Biochemist: The target is a MarR family transcriptional regulator from Nitrobacteraceae. What site does our 68-residue minibinder cover?

Structural biologist: A mostly helical surface, with hydrophobic patches flanked by polar and charged side chains. The binder lays two helices against it. All the structures and binding outcomes here come from computation, not measurement.

Biochemist: The target sequence is: MIAPLVSDLDEQERALLAMDVAWVQWRSEFRQKIVAGGDKPVRSIFEADMIFAIVAHHALKGRPVTLKELATYFGSIATEATISRHIDDMVKNSLVERRLDGKDRRRMFLIPTRRLEGIGHQFEQARLRIMREHGFVWNGGKSTE

The starting binder, our initial working design, is: MTKKERVDEYAKELKSLNRQIIDLYEERAKNGDMDPEEFAKRLLLLEVAQNRTAGAALVVIEELIDES

Structure prediction before any mutation:
Amino acid sequence: MIAPLVSDLDEQERALLAMDVAWVQWRSEFRQKIVAGGDKPVRSIFEADMIFAIVAHHALKGRPVTLKELATYFGSIATEATISRHIDDMVKNSLVERRLDGKDRRRMFLIPTRRLEGIGHQFEQARLRIMREHGFVWNGGKSTE
Amino acid sequence: MTKKERVDEYAKELKSLNRQIIDLYEERAKNGDMDPEEFAKRLLLLEVAQNRTAGAALVVIEELIDES
């Protein structure tokens, strides 16, 4: 995909692009602090970030994702072997735990740890800061109409 | 297009972007005099595209999981 010409963007669209740029830069630096070998190329980093997002989001909804669900629905993006390696790395870094279902031992839930929750807080605070710096503020969820 | 097919298309784009990033690093390694500012701009555009594509894919994947 070729990005649109910058001169064609209005002020708000330019602010959104600048915000995306700042976010990508911050995320790259933050990642280096969390994982061993933080200076590695970003060849598979989007996969790990996507898996993290899925695992965290479903846990927040009270419906933790299973390894099988990831393999089924994320399988076009990464092989099951690659997914398993990402999960192993997250477990090794104390970001995720594997937990068997008490009722069905064939189901393996992926549960965020307290460490991941703390990292998530820093992550969201940085996103909020960058958004505010670019003119985007949360209005408390109320309609502007 | 089905949601599964949409994820497949996003996956192809993500793999293409990843290949382009790898190629950019290899180009710099071969051309030791590459302008550092040019390298940074090209890398950043690829990373932004990757971030946007991954975000779009996540929406569809979340919907598929929720429907299952």
């Amino acid at each position: 995909m070729i990005a649109p010409l910058v001169s064609d963007l209005d002020e708000q669209e330019r602010a959104l692009l600048a915000m995306d740029v700042a976010w990508v830069q911050w995320r790259s630096e933050f990642r280096q602090k969390i994982v061993a070998g933080g200076d590695k190329p970003v060849r598979s980093i989007f996969e790990a970030d996507m898996i993290f997002a899925i695992v965290a989001h479903h846990a927040l909804k009270g419906r933790p994702v299973t390894l099988k669900e990831l393999a089924t629905y994320f399988g076009s993006i990464a092989t099951e072997a690659t997914i398993s390696r990402h999960i192993d790395d997250m477990v090794k870094n104390s970001l995720v735990e594997r937990r068997l279902d008490g009722k069905d031992r064939r189901r393996m839930f992926l549960i965020p740890t307290r460490r991941l929750e703390g990292i998530g807080h820093q992550f969201e605070q940085a996103r909020l800061r960058i958004m505010r710096e670019h003119g985007f503020v949360w209005n408390g969820g109320k309609s502007t109409e | 297009m089905t949601k599964k097919e949409r994820v497949d298309e996003y996956a192809k784009e993500l793999k293409s972007l990843n290949r382009q990033i790898i190629d950019l690093y290899e180009e710099r390694a071969k051309n030791g005099d590459m302008d550092p500012e040019e390298f940074a701009k090209r890398l950043l555009l690829l990373e932004v595209a990757q971030n946007r594509t991954a975000g779009a894919a996540l929406v569809v994947i979340e919907e598929l999981i929720d429907e299952s």

Is the I61R design predicted to retain less affinity than that?

Structural biologist: Yes, far less. Binder I61, in helix 2, rests against target Y73 and F74. With arginine, the binder cannot be placed reliably, probably because a charge suits that aromatic patch poorly.

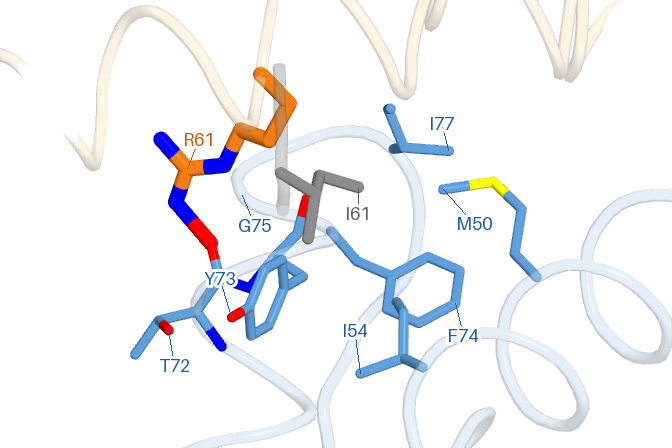
I61R near target Y73 and F74, with the old side chain gray, the new one orange and target residues blue. These views use one predicted model apiece and draw its polar contacts as dashes; the discussion ignores those that don't recur across predictions.

Biochemist: Is the predicted effect of A11M on affinity positive, negative or null?

Structural biologist: Strongly negative. Binder A11, in helix 1, sits against target S76 and I77. Methionine leaves the binding arrangement uncertain, which suggests there is little room for a long side chain.

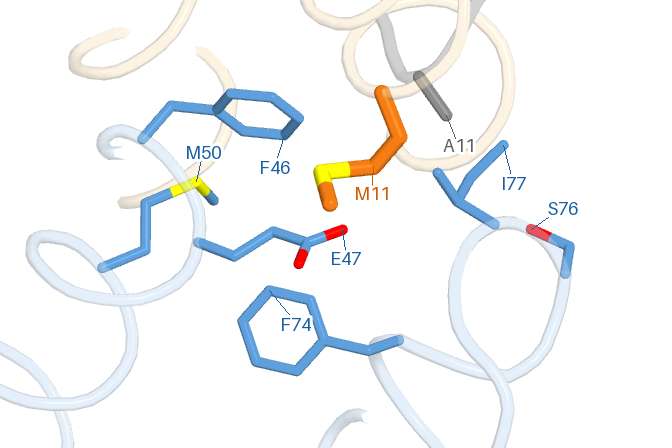
A11M with target F46, S76 and I77.

Biochemist: Would L14Y, V48N and N51F together be expected to help or hurt the interaction?

Structural biologist: Hurt, badly. Binder L14 touches target F46 and I77, binder V48 meets target D20, V21 and V24, and binder N51 hydrogen-bonds to target R27. No dependable complex emerges afterward. Phenylalanine cannot keep that hydrogen bond, but any of the mutations could be responsible.

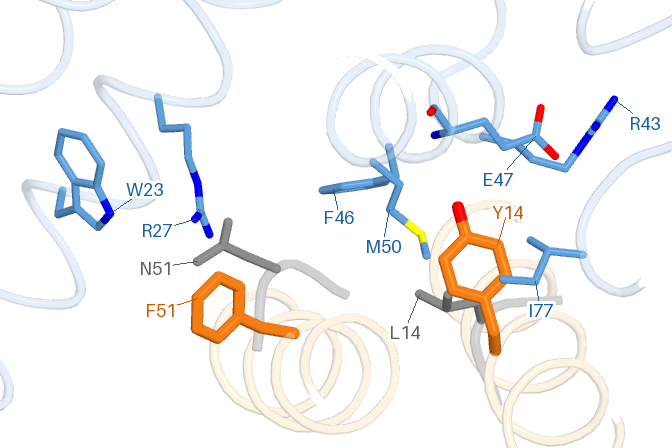
L14Y and N51F with target R27, F46 and I77.

Biochemist: What is the predicted binding consequence of N18M with I61L and I65V?

Structural biologist: Decline, and a steep one. Binder N18 hydrogen-bonds to the backbone of target R43, which methionine's side chain cannot do, while both isoleucines lean on target Y73. The new design's placement is too uncertain to show which change matters.

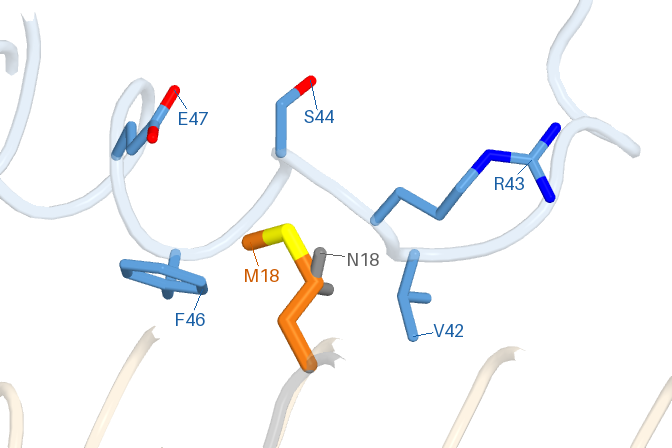
N18M, overlaid on the earlier design's pose, with target V42, R43 and F46.

Biochemist: Does a design with Y25K, Q50I and E62W retain less predicted affinity than the working design?

Structural biologist: No, it holds far more, and becomes the working design. Binder W62 gives up glutamate's hydrogen bond to target H58 but lies across target I54, H57 and H58. Binder I50 offers target F46 a nonpolar partner in place of glutamine, and binder K25 grazes target V42, where tyrosine has no lasting contact. Better hydrophobic packing plausibly contributes, though no mutation can claim the credit alone.

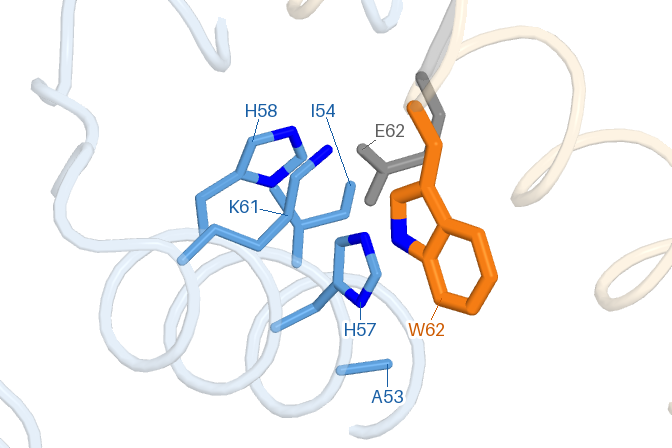
E62W with target I54, H57 and H58.

Biochemist: Is the computed effect of L44I positive, negative or null?

Structural biologist: Positive, so it carries forward. Either side chain at this helix 2 position meets target V21, V24 and Q25, but neighboring binder L45 now reaches target L17. The different branching may let this stretch settle more snugly.

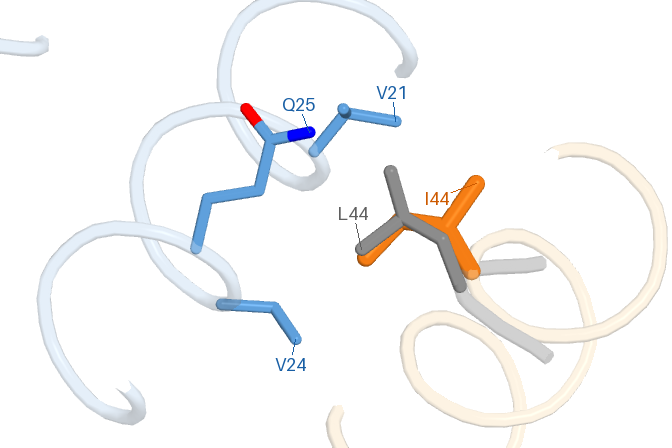
L44I with target V21, V24 and Q25.

Biochemist: Would A54S help or hurt the modelled interaction?

Structural biologist: Help, and it joins the working design. Serine touches target M50 just as alanine does, while some contacts elsewhere disappear, including binder V7 with target I77 and binder I61 with target Y73. The contacts don't explain this gain.

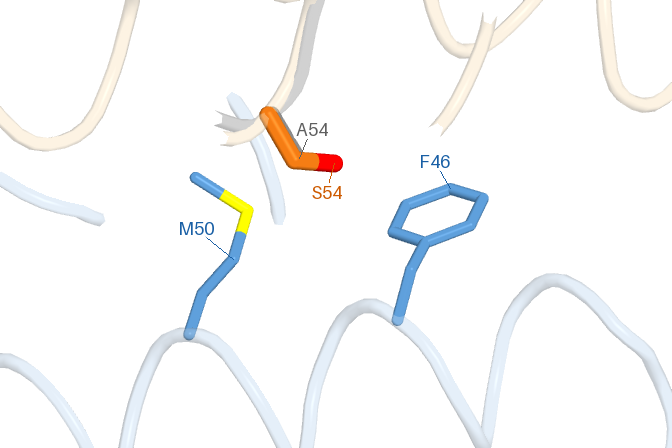
A54S with target F46 and M50.

Biochemist: How would you sum up the binding prediction for A11Q?

Structural biologist: A decline. Glutamine keeps alanine's contacts with target S76 and I77, but binder L14 loses touch with target I77. Taken with methionine, this suggests that position 11 needs to be small for helix 1 to sit close.

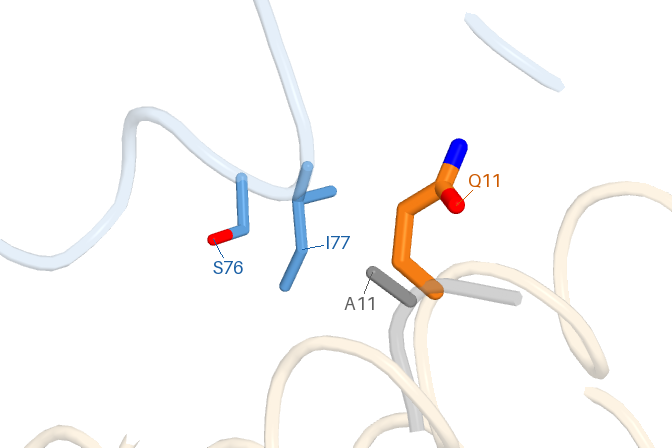
A11Q with target S76 and I77.

Biochemist: Is the L64Y design expected to retain less affinity than the working design?

Structural biologist: Yes, it retains less. Near the end of helix 2, both leucine and tyrosine lie against target Y73, and binder S68 even gains a hydrogen bond to that residue. Those contacts offer no clear reason for the loss.

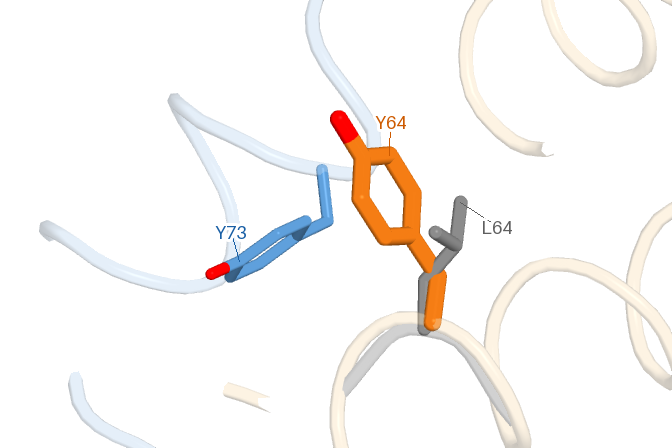
L64Y with target Y73.

Biochemist: Take I21P, L58I and I61M together. Is the predicted effect positive, negative or null?

Structural biologist: Very negative. Binder P21 still touches target V42, binder position 58 loses target I54, and binder M61 adds target I77. Meanwhile, helix 1 loses the contact from its L14 to target F46 and the hydrogen bond from its N18 to target R43. Proline may distort that helix, but its effect isn't isolated.

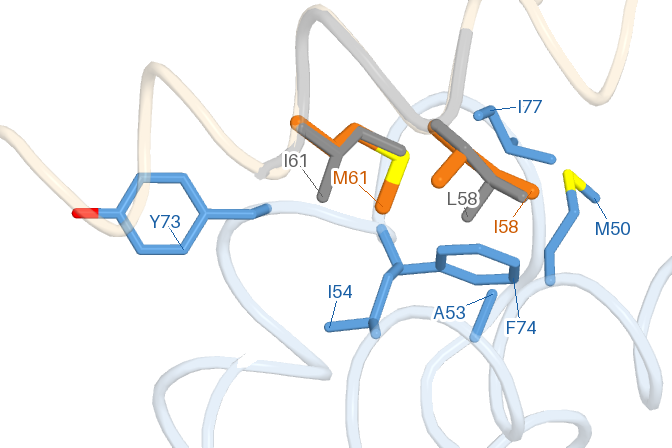
I61M and L58I with target M50, I54, F74 and I77.

Biochemist: Would D66E help or hurt predicted binding?

Structural biologist: Hurt. Binder D66 forms a salt bridge with target K61 and a hydrogen bond with target H58. Glutamate keeps only the salt bridge, so the shorter acid seems better placed to serve both partners.

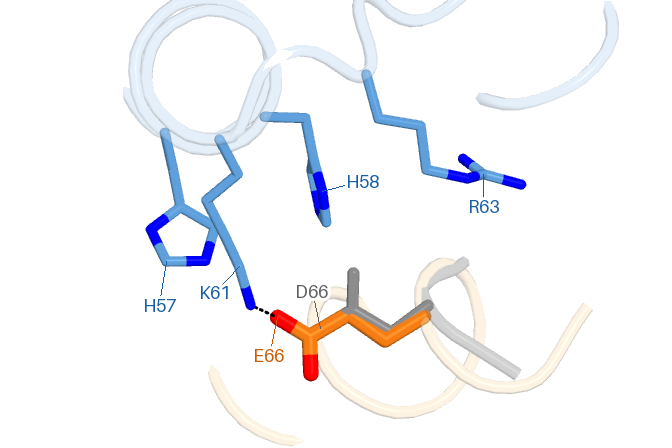
D66E with target H58 and K61.

Biochemist: What word describes the computed binding change for I21L, L45V and S68V?

Structural biologist: Decline, by a wide margin. Binder positions 21 and 68 keep their respective partners, target V42 and Y73, but position 45 trades target L17 for target I2 and L5. Binder N18 also loses its hydrogen bond to target R43. The binder may be shifting, though the cause could lie with any of these mutations.

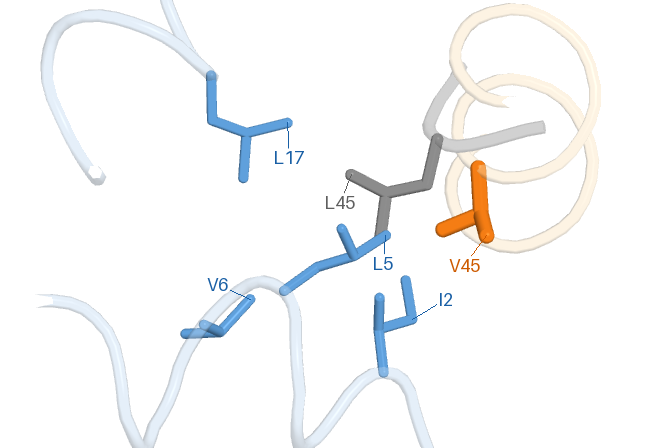
L45V with target I2, L5 and L17.

Biochemist: Does the S54H design keep less predicted affinity than the working design?

Structural biologist: Yes, much less. Serine touches only target M50, whereas histidine also reaches target R43, F46 and E47. Binder L14 then loses target F46, and binder N18 loses target R43. The ring apparently crowds helix 1 away from its partners, so extra contacts at one position can cost the interface overall.

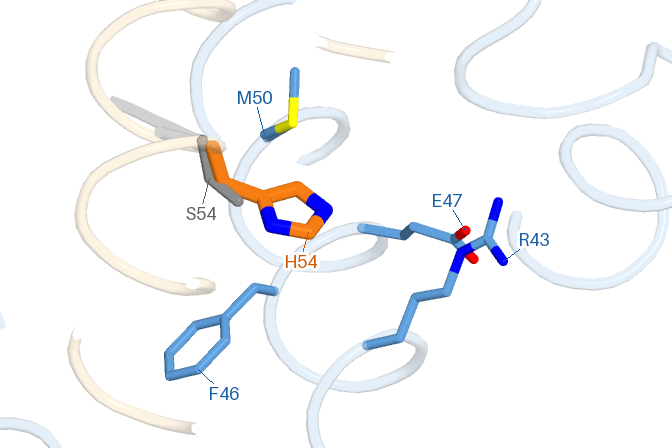
S54H with target R43, F46, E47 and M50.

Biochemist: For L45E, is the expected effect on affinity positive, negative or null?

Structural biologist: Negative. Binder L45 nestles against target L17, while glutamate finds no consistent partner. A carboxylate is a poor match for a leucine surface, so the lost hydrophobic contact is the likely cost.

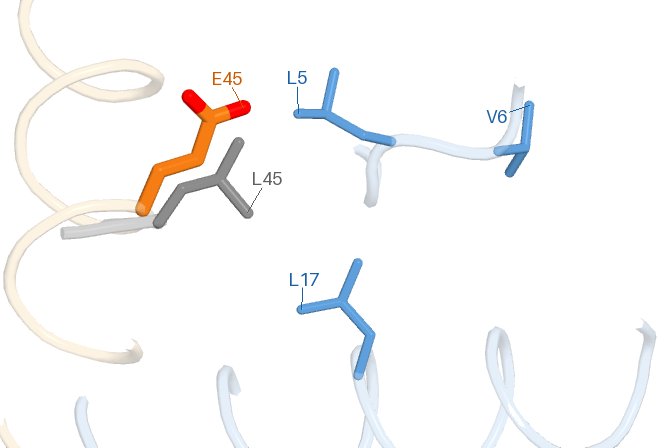
L45E with target L5, V6 and L17.

Biochemist: Would W62K be predicted to help or hurt?

Structural biologist: Neither, really, so the working design keeps tryptophan. Lysine loses target I54 but still lies along target H57 and H58, perhaps using its long aliphatic stem. An aromatic ring therefore appears dispensable here, a reason not to assign the earlier combined gain to tryptophan alone.

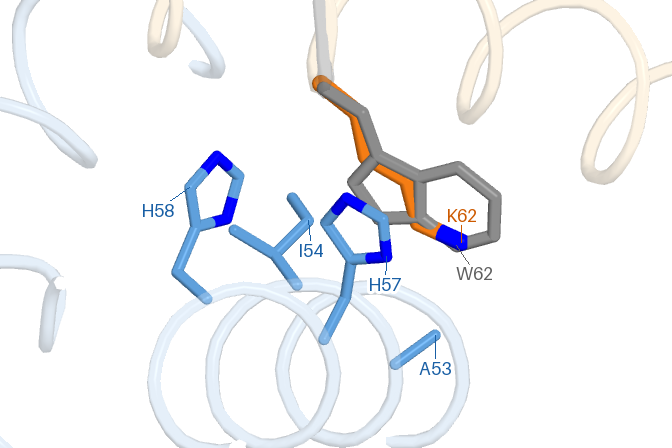
W62K with target I54, H57 and H58.

Biochemist: Briefly, what happens to modelled binding with L64T, I65Y and S68L?

Structural biologist: A large decline. Binder T64 stays on target Y73, and binder Y65 adds a hydrogen bond to target E69, but binder position 68 leaves target Y73 and only brushes target R63. Elsewhere, binder L14 loses target I77, binder I61 loses target I54, and binder N18 loses its hydrogen bond to target R43. Together, these changes at the binder's end may unsettle its wider fit.

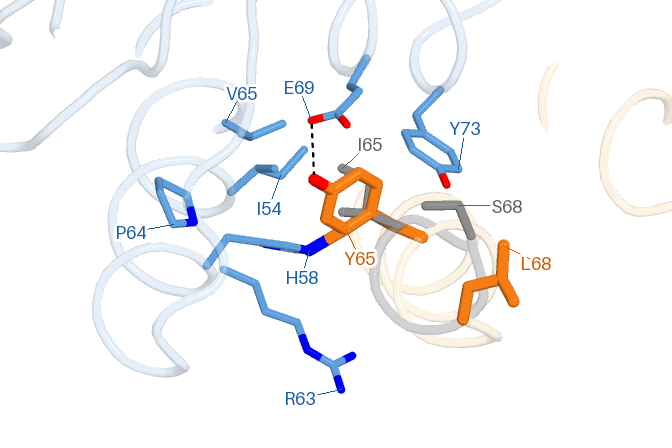
I65Y and S68L with target H58, R63, E69 and Y73.

Biochemist: Does the L58V design retain less computed affinity than the working design?

Structural biologist: No, about the same, and leucine stays. Valine gives up target A53 but keeps target M50 and I54, while binder W62 gains a hydrogen bond to the backbone of target A53. Nearby adjustments may compensate for the smaller side chain.

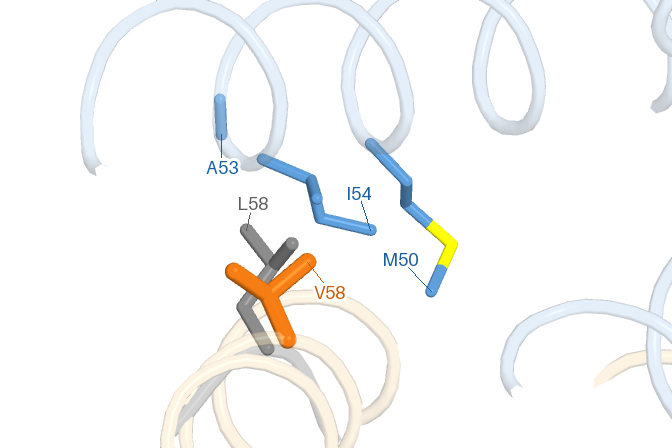
L58V with target M50, A53 and I54.

Biochemist: Which design comes out best overall?

Structural biologist: The one carrying Y25K, L44I, Q50I, A54S and E62W. It is predicted to bind far better than the starting binder, and its interface is modelled with confidence.

Its sequence is: MTKKERVDEYAKELKSLNRQIIDLKEERAKNGDMDPEEFAKRLILLEVAINRTSGAALVVIWELIDES

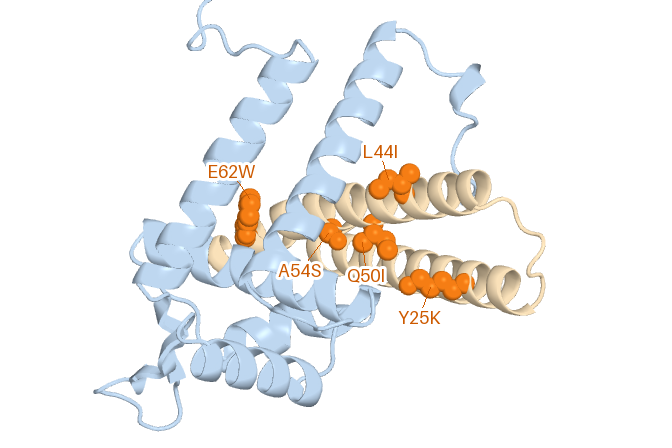
The final complex, with the target pale blue, the binder pale orange and side chains that differ from the start as orange spheres.

Biochemist: So what does this target want from a binder?

Structural biologist: The predictions favor a largely hydrophobic face on helix 2. Binder I44, L45 and V48 cover the patch around target L17, V21 and V24, and binder I50 meets target F46. Further along, binder L58, I61, L64 and I65 span target M50, I54, Y73 and F74. From helix 1, binder L14 adds packing against target F46 and I77, and binder I21 against target V42.

The favored design also keeps specific polar pairings: binder D8 with target S76, binder N18 with the backbone of target R43, binder N51 with target R27, binder R52 with target D20, and the short acid at binder position 66 with target H58 and K61. Several of the poorest designs lose the N18 hydrogen bond, though none tests it alone.

Small side chains fare best at binder positions 11 and 54, with alanine and serine preferred respectively. Position 58 tolerates valine, and position 62 tolerates lysine. The predictions argue against bulk at 11 or 54, charge at 45 or 61, tyrosine at 64 and a longer acid at 66, and they warn against gaining a local contact while helix 1 loses its own.